Q: What chemical problem does this site pose for an antibody?

A: The target, a putative iron-sulfur protein from Pyrobaculum, presents strands and loops that mix basic side chains, a tryptophan and exposed backbone. A binder has to accommodate charge, nonpolar surface and hydrogen-bonding groups close together.

Q: Here is the target: MYRVEVLWHRCRGCPHCEEATPLFKVVETSQGPKAVVRGAKAAVVGSEELYEVLKAQNRCPSGGIVIKPLRPWIIEP

And the starting antibody Fv: VH: QVQLQESGPGLVAPSQSLSITCTVSGFSLTSYDVNWVRQPPGKGLEWLGMIDKGGFTIYNSALKSRLSISKDNSKSQVFLKMNSLHTDDTARYYCARDYENAMDYWGQGTTVTVSS VL: DIVLTQSPASLSASVGETVTITCRASGNAYNNLAWYQQKQGKSPQLLVYYASNLLDGVPSRFSGSGSGTQYSLKINSLQPDDFGSYYCQHSGLPYTFGGGTKLEIK

Backbone model:
């Protein structure tokens, strides 16, 4: 399991993440467009979704998508 | 040790503006987002908006024309302003710390009554 | 905006019973769903986030489940301290709340 977060202070609202995968969308905020992952600022994804998240992260020019293992020491088959 | 405390006006006349201050301790406003929620007497919860750790805001779609959320990180304070008050805005107003897209610590809330 | 339909609106049960409260979303919530307990006169308290993750310190007799548009909170072996109101929250932006379920203990 992985925690994915969009850091809005880094995010420039570019369309690249939503073009890479439907897991990401760009929404309007009071201070311009920002990305969300599964409709939120953070989401938990499994191994089956990690490739899609990495595609979006790699296309983000500002480093606004952060991925961290969530309890990687307890991995179940 | 995480605490949030709301301070508001109590009674406000219709058409006036509401200002509520949320004072936080035990965490930094640069590390956590903060939400505002209200609850009319005897009714359910209504989310009003959020201020992100970086200062970005998002509001309840139905109320956004009347709401403004701001903060002062150095004073550990978050501010809610609501304009053009109606009697329907009578409620208990809470601030709450965001945790994993939910709200893990809440203030005790402050009651605001909108009445002439 | 996701509308949450919470049922039942009220529920009476005895100590030791198992109860289930449901929350239906108007669209896929992607497990962005939280559950709160609110006791009379107090602030809400978080029980569950991400549909099934129990907040540390919440008794293990509480459990959340569901996916897509259908979510549930289950309380096993109901205790006297469990009475109060329960709310679901869509935790995708913008946040929304369900209408609440009042749980009364006989």
């Amino acid at each position: 399991m992985y925690r994915v977060e969009v850091l809005w202070h880094r995010c420039r609202g570019c369309p690249h993440c939503e073009e890479a995968t439907p897991l990401f969308k760009v929404v309007e905020t009071s201070q311009g467009p920002k990305a969300v992952v599964r409709g939120a600022k953070a989401a938990v994804v499994g191994s089956e979704e990690l490739y899609e998240v990495l595609k979006a992260q790699n296309r983000c020019p500002s480093g606004g998508i952060v991925i961290k293992p969530l309890r990687p020491w307890i991995i179940e088959p | 040790q995480v605490q949030l405390q709301e301070s508001g006006p109590g009674l406000v006349a219709p058409s006036q503006s509401l200002s509520i201050t949320c004072t936080v301790s035990g965490f930094s406003l640069t590390s956590y987002d903060v939400n505002w929620v209200r609850q009319p007497p005897g009714k359910g919860l209504e989310w009003l908006g959020m201020i992100d750790k970086g200062g970005f805001t998002i509001y309840n779609s139905a109320l956004k024309s009347r709401l403004s959320i701001s903060k002062d990180n150095s004073k550990s304070q978050v501010f809610l302003k609501m304009n053009s008050l109606h009697t329907d805005d009578t409620a208990r107003y809470y601030c709450a710390r965001d945790y994993e897209n939910a709200m893990d610590y809440w203030g005790q809330g402050t009651t605001v009554t909108v009445s002439s | 905006d996701i509308v949450l339909t919470q049922s039942p609106a009220s529920l009476s049960a005895s100590v030791g019973e198992t109860v289930t409260i449901t929350c239906r979303a108007s669209g896929n919530a992607y497990n962005n769903l939280a559950w709160y307990q609110q006791k009379q006169g107090k602030s809400p308290q978080l029980l569950v986030y991400y549909a099934s993750n129990l907040l540390d310190g919440v008794p293990s007799r509480f459990s959340g489940s569901g996916s897509g548009t259908q979510y549930s909170l289950k309380i096993n072996s109901l205790q006297p301290d469990d009475f109060g109101s329960y709310y679901c929250q869509h935790s995708g932006l913008p946040y929304t709340f369900g209408g609440g379920t009042k749980l009364e203990i006989k």

Numbering is sequential along each chain. How should I read the results?

A: However plausible they seem, the structures and binding effects are all computed, not measured.

Q: In the first trial, does binding get worse or better with heavy K53E/I58L plus light Y30M?

A: Worse, the predictions say. Heavy Lys53 in CDR-H2 forms a salt bridge with target Glu5, which glutamate probably repels instead. Heavy Leu58 trades a glancing contact with target Glu28 for packing against Trp8 and Thr29, light Met30 still meets target Arg38, and heavy Thr57 loses a backbone hydrogen bond to target Ser30. No single mutation can be blamed, and the start remains the current lead.

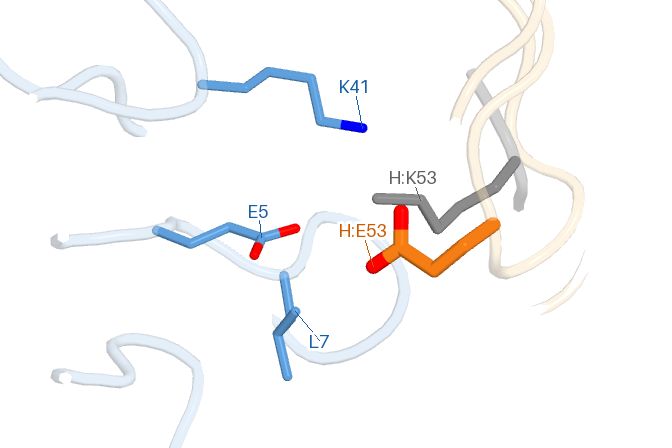
Heavy K53E, with the old side chain gray, the new one orange, and target Glu5, Leu7 and Lys41 blue. Only one of the repeated predictions is pictured each time, with dashes for its possible hydrogen bonds; the text follows the consensus of the predictions, so the two can differ.

Q: Does light N32Q make the binder less effective?

A: No, it is predicted to be more effective. This CDR-L1 residue keeps its hydrogen bond to the backbone of target Arg38 and adds one to that of Ala42, plausibly because glutamine reaches farther. This becomes the current lead.

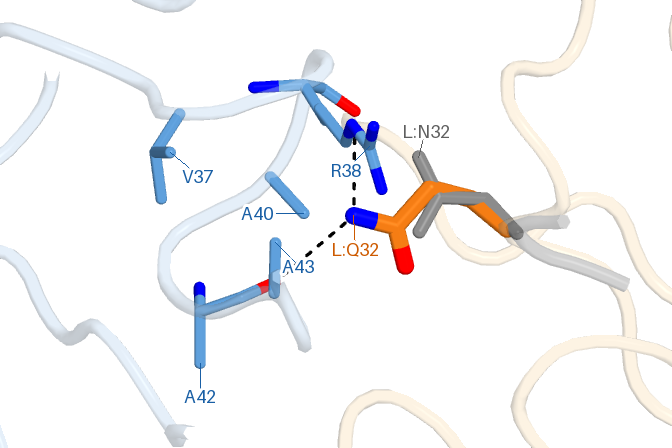
Light N32Q with target Arg38, Ala40 and Ala42.

Q: Tell me plainly whether heavy G54N helps or harms.

A: It harms predicted binding severely, leaving no reliable pose. Heavy Gly54 has no steady target contact, so contacts do not explain this. CDR-H2 may need glycine's small size or flexibility.

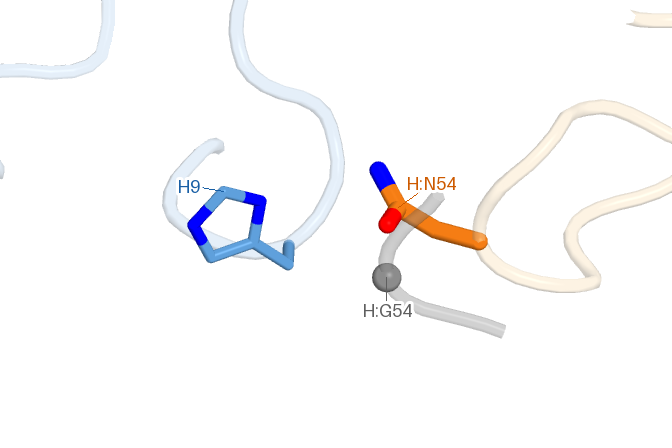
Heavy G54N with target His9.

Q: How does heavy F56Y/N101E plus light Q32S affect the favourability of binding?

A: It falls sharply in the model, and no trustworthy complex emerges. In the current lead, heavy Phe56 lies against target Trp8, His9, Gln31 and Lys34, while heavy Asn101 in CDR-H3 and light Gln32 both bond to target backbone. Any of these changes could be responsible.

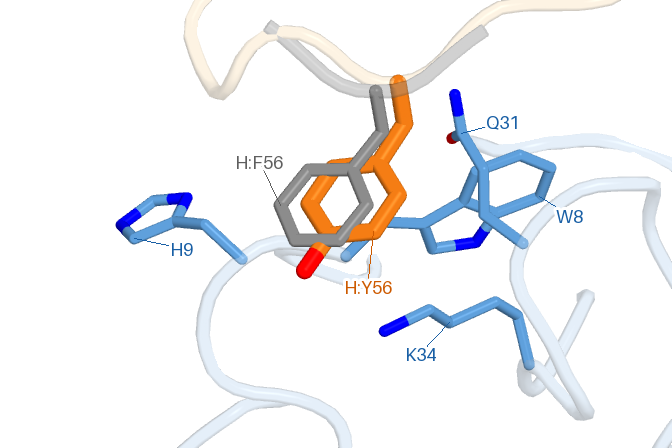
Heavy F56Y with target Trp8, His9, Gln31 and Lys34.

Q: How would light L93M change engagement with the target?

A: It is expected to weaken it. This CDR-L3 residue keeps its backbone bond to target Gly39 and its contact with Lys41, but no longer reaches Trp8. Light Gln32 also loses its bond to target Ala42. Flexible methionine may fill the space beside the tryptophan less well.

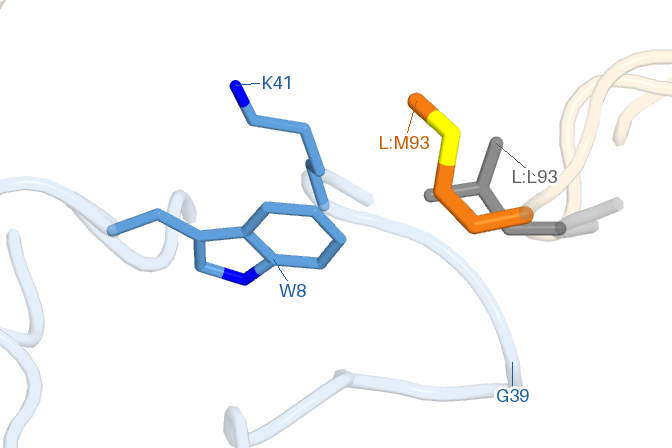
Light L93M with target Trp8, Gly39 and Lys41.

Q: Is binding worse or better with heavy D52N?

A: Far worse, by prediction, with no dependable pose. Heavy Asp52 in CDR-H2 forms a salt bridge with target Lys41. Asparagine is similar in shape but neutral, which suggests that the charge matters.

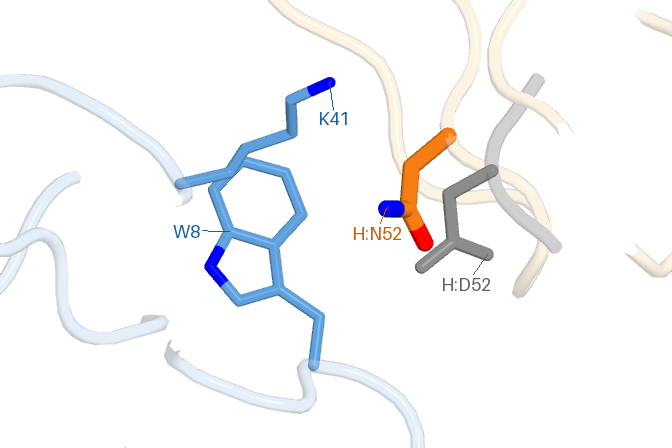
Heavy D52N with target Trp8 and Lys41.

Q: Does light Y50K render the binder less effective?

A: Yes, much less in the model, which cannot place it reliably. Light Tyr50 in CDR-L2 covers target Ala43 and Val44. Charged lysine is probably a poor match for this nonpolar patch on an already basic site.

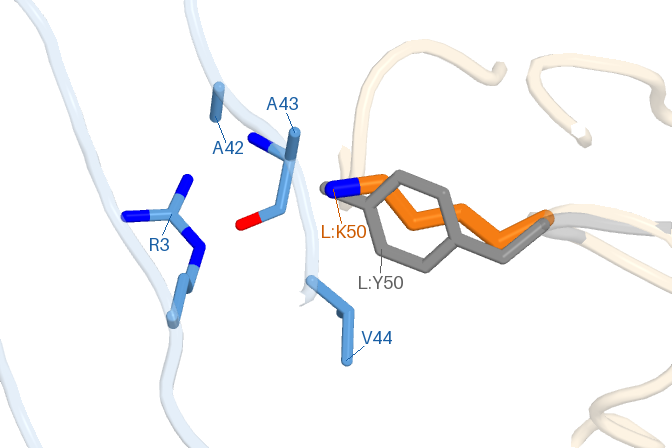
Light Y50K laid onto the earlier pose, with target Arg3, Ala43 and Val44.

Q: Does light Y30T help or harm?

A: It harms computed binding greatly, and the pose becomes uncertain. Light Tyr30 in CDR-L1 rests against target Arg38, a contact that threonine may be unable to reproduce.

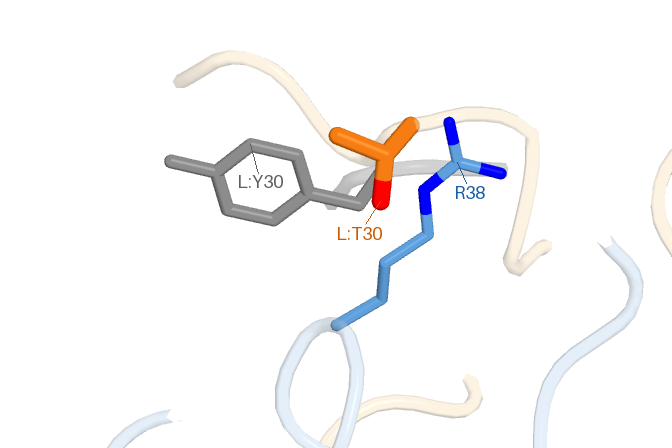
Light Y30T with target Arg38.

Q: What happens to the favourability of binding with heavy Y59F?

A: It is predicted to go down. Heavy Tyr59 in CDR-H2 touches target Ser30, whereas phenylalanine makes no lasting contact, so the hydroxyl may help seat this edge. Light-chain contacts with target Ala42 and Ala43 also disappear.

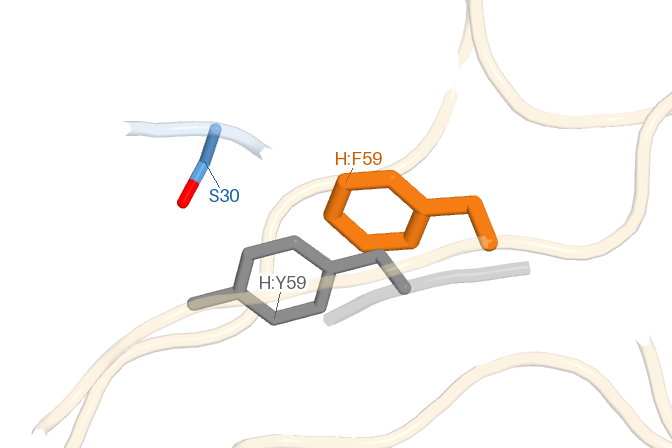
Heavy Y59F with target Ser30.

Q: How would heavy F56L/Y59F plus light L93I change engagement?

A: It weakens in the model. Heavy Leu56 loses target His9, heavy Phe59 only grazes target Ser30, and light Ile93 keeps just its backbone bond to target Gly39, giving up Trp8 and Lys41. Heavy Y59F is unfavourable alone, but the other mutations' effects cannot be separated.

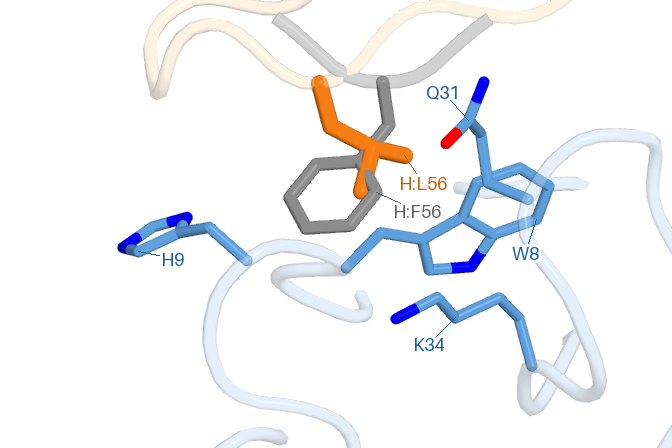
Heavy F56L with target Trp8, His9, Gln31 and Lys34.

Q: Does binding get worse or better with heavy D33G?

A: Much worse is the prediction, with no credible complex. Heavy Asp33 in CDR-H1 is the other carboxylate paired with target Lys41. Glycine removes that charge and may also loosen the loop.

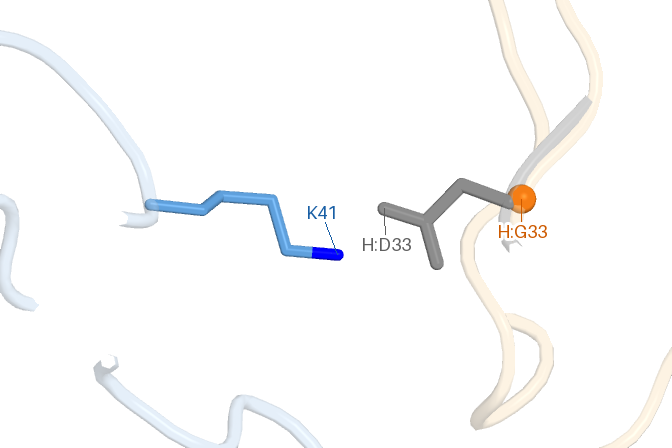
Heavy D33G laid onto the earlier pose, with target Lys41.

Q: Is the binder less effective with heavy Y59R?

A: No, it is predicted to be about equally effective, and the current lead stays. Arginine loses the contact with target Ser30, and light-chain contacts with target Lys41, Ala42 and Ala43 lapse too. The contacts do not explain why it fares better than phenylalanine.

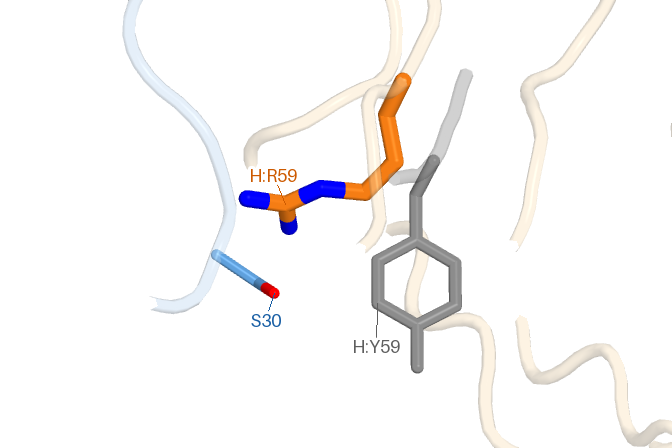
Heavy Y59R with target Ser30.

Q: Plainly, does heavy K53H help or harm?

A: It harms predicted binding badly, leaving no settled pose. Mostly neutral histidine would probably forfeit the salt bridge to target Glu5, but that seems an incomplete explanation, since the variant carrying glutamate here still docks.

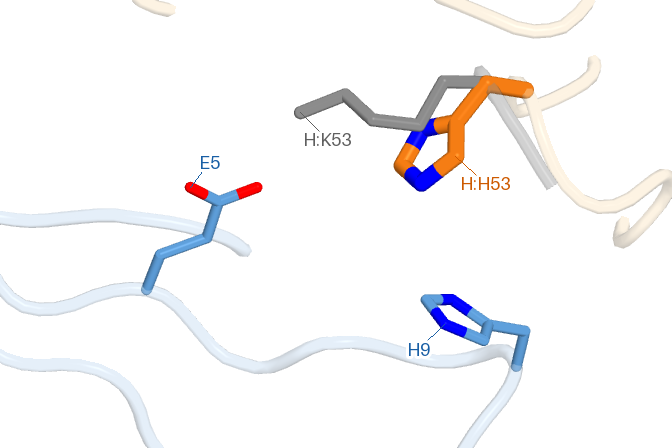
Heavy K53H with target Glu5 and His9.

Q: How is the favourability of binding affected by light Y50S?

A: It drops in the model. Serine appears too small to cover target Ala43 and Val44 as tyrosine does. Farther away, heavy Lys53 loses its salt bridge to target Glu5, and heavy Glu100 its packing against target Arg3.

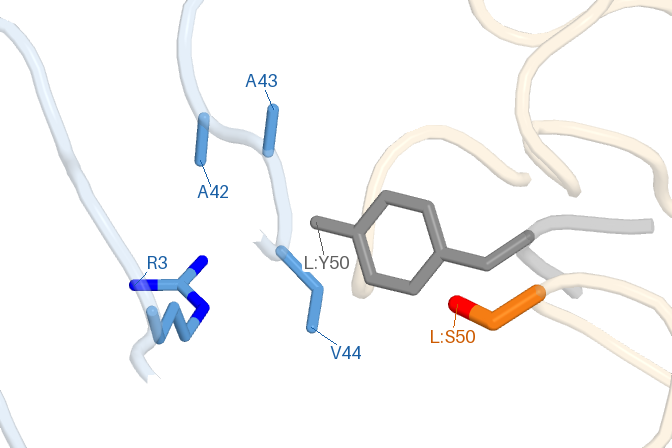
Light Y50S with target Arg3, Ala43 and Val44.

Q: What would light Y30L do to engagement?

A: It is expected to weaken it greatly, with no reliable pose. Like threonine, leucine fails to replace tyrosine against target Arg38, suggesting that hydrophobicity alone is not enough.

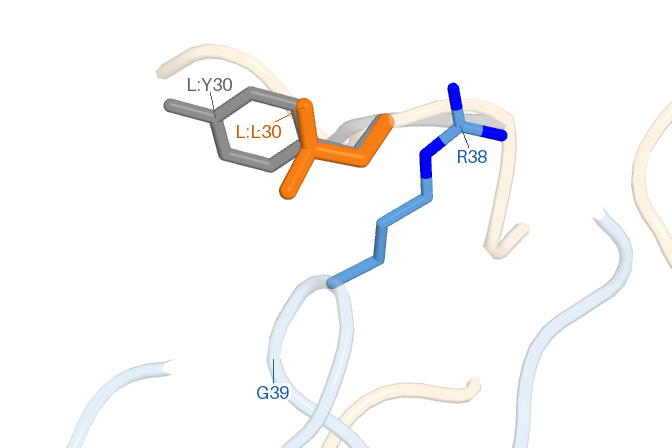
Light Y30L laid onto the earlier pose, with target Arg38 and Gly39.

Q: Is binding worse or better with heavy F56P?

A: Better, by prediction, and this becomes the current lead. Proline keeps target Trp8 and Gln31 but gives up His9 and Lys34. Light Tyr50 gains a hydrogen bond to the backbone of target Val44, while some contacts with target Arg3, Ala42 and Ala43 are lost. Contacts hardly explain the gain; proline may hold CDR-H2 in a suitable shape.

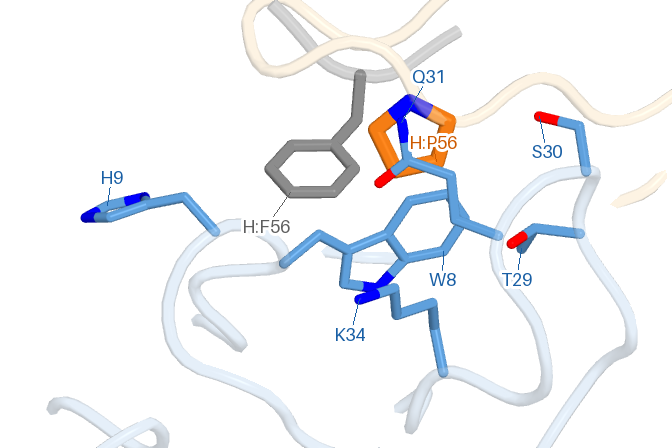
Heavy F56P with target Trp8, His9, Gln31 and Lys34.

Q: Does heavy K53P plus light Y30D/L93Y make the binder less effective?

A: No, more effective in the model, and all three are kept. In the current lead, heavy Lys53 now sits near the like-charged target Lys41, so proline may relieve repulsion. Light Asp30 still touches target Arg38 and offers an opposite charge, though no salt bridge appears. Light Tyr93 retains leucine's contacts and adds target Val36 and Ala40. Light Gln32 regains its bond to target Ala42, while light Tyr50 loses its bond to target Val44. No mutation can take the credit alone.

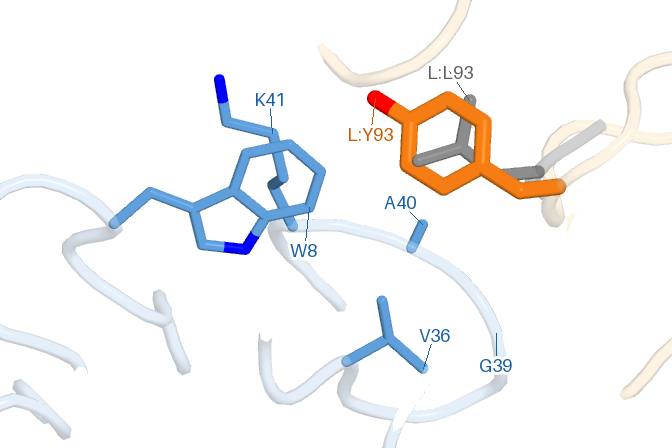
Light L93Y with target Trp8, Val36, Gly39, Ala40 and Lys41.

Q: Which design is best overall?

A: The one carrying heavy K53P/F56P and light Y30D/N32Q/L93Y. It is predicted to bind far better than the start, with a confidently modelled interface.

Its sequence is: VH: QVQLQESGPGLVAPSQSLSITCTVSGFSLTSYDVNWVRQPPGKGLEWLGMIDPGGPTIYNSALKSRLSISKDNSKSQVFLKMNSLHTDDTARYYCARDYENAMDYWGQGTTVTVSS VL: DIVLTQSPASLSASVGETVTITCRASGNADNQLAWYQQKQGKSPQLLVYYASNLLDGVPSRFSGSGSGTQYSLKINSLQPDDFGSYYCQHSGYPYTFGGGTKLEIK

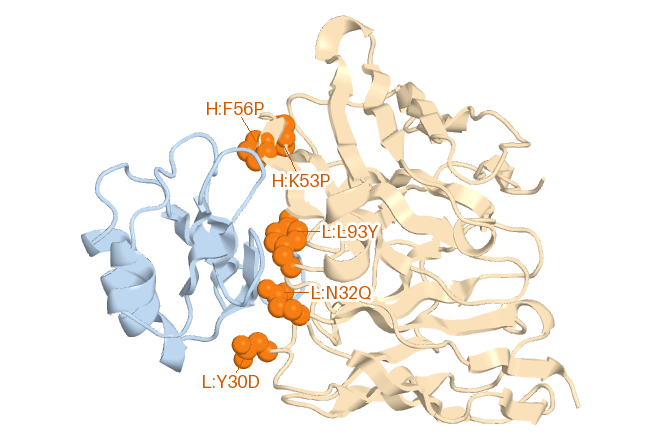
The final complex, with the target pale blue, the binder pale orange, and side chains that differ from the start as orange spheres.

Q: What does this target want from a binder?

A: The predictions favour carboxylates at heavy 33 and 52 around target Lys41, glutamine at light 32 to reach exposed backbone, and tyrosine at light 50 over target Ala43 and Val44. They also favour proline at heavy 56, and a side chain at light 93 that spans target Trp8 and Lys41, as leucine and tyrosine do. Heavy Thr57, Glu100 and Asn101 supply polar contacts to target Ser30, Arg3 and Ala42, although none is varied alone. Heavy Pro53 and light Asp30 are supported only together with light Tyr93.

The predictions argue against removing either acid beside target Lys41. They also disfavour histidine at heavy 53, asparagine at heavy 54, phenylalanine at heavy 59, threonine or leucine at light 30, lysine or serine at light 50, and methionine at light 93.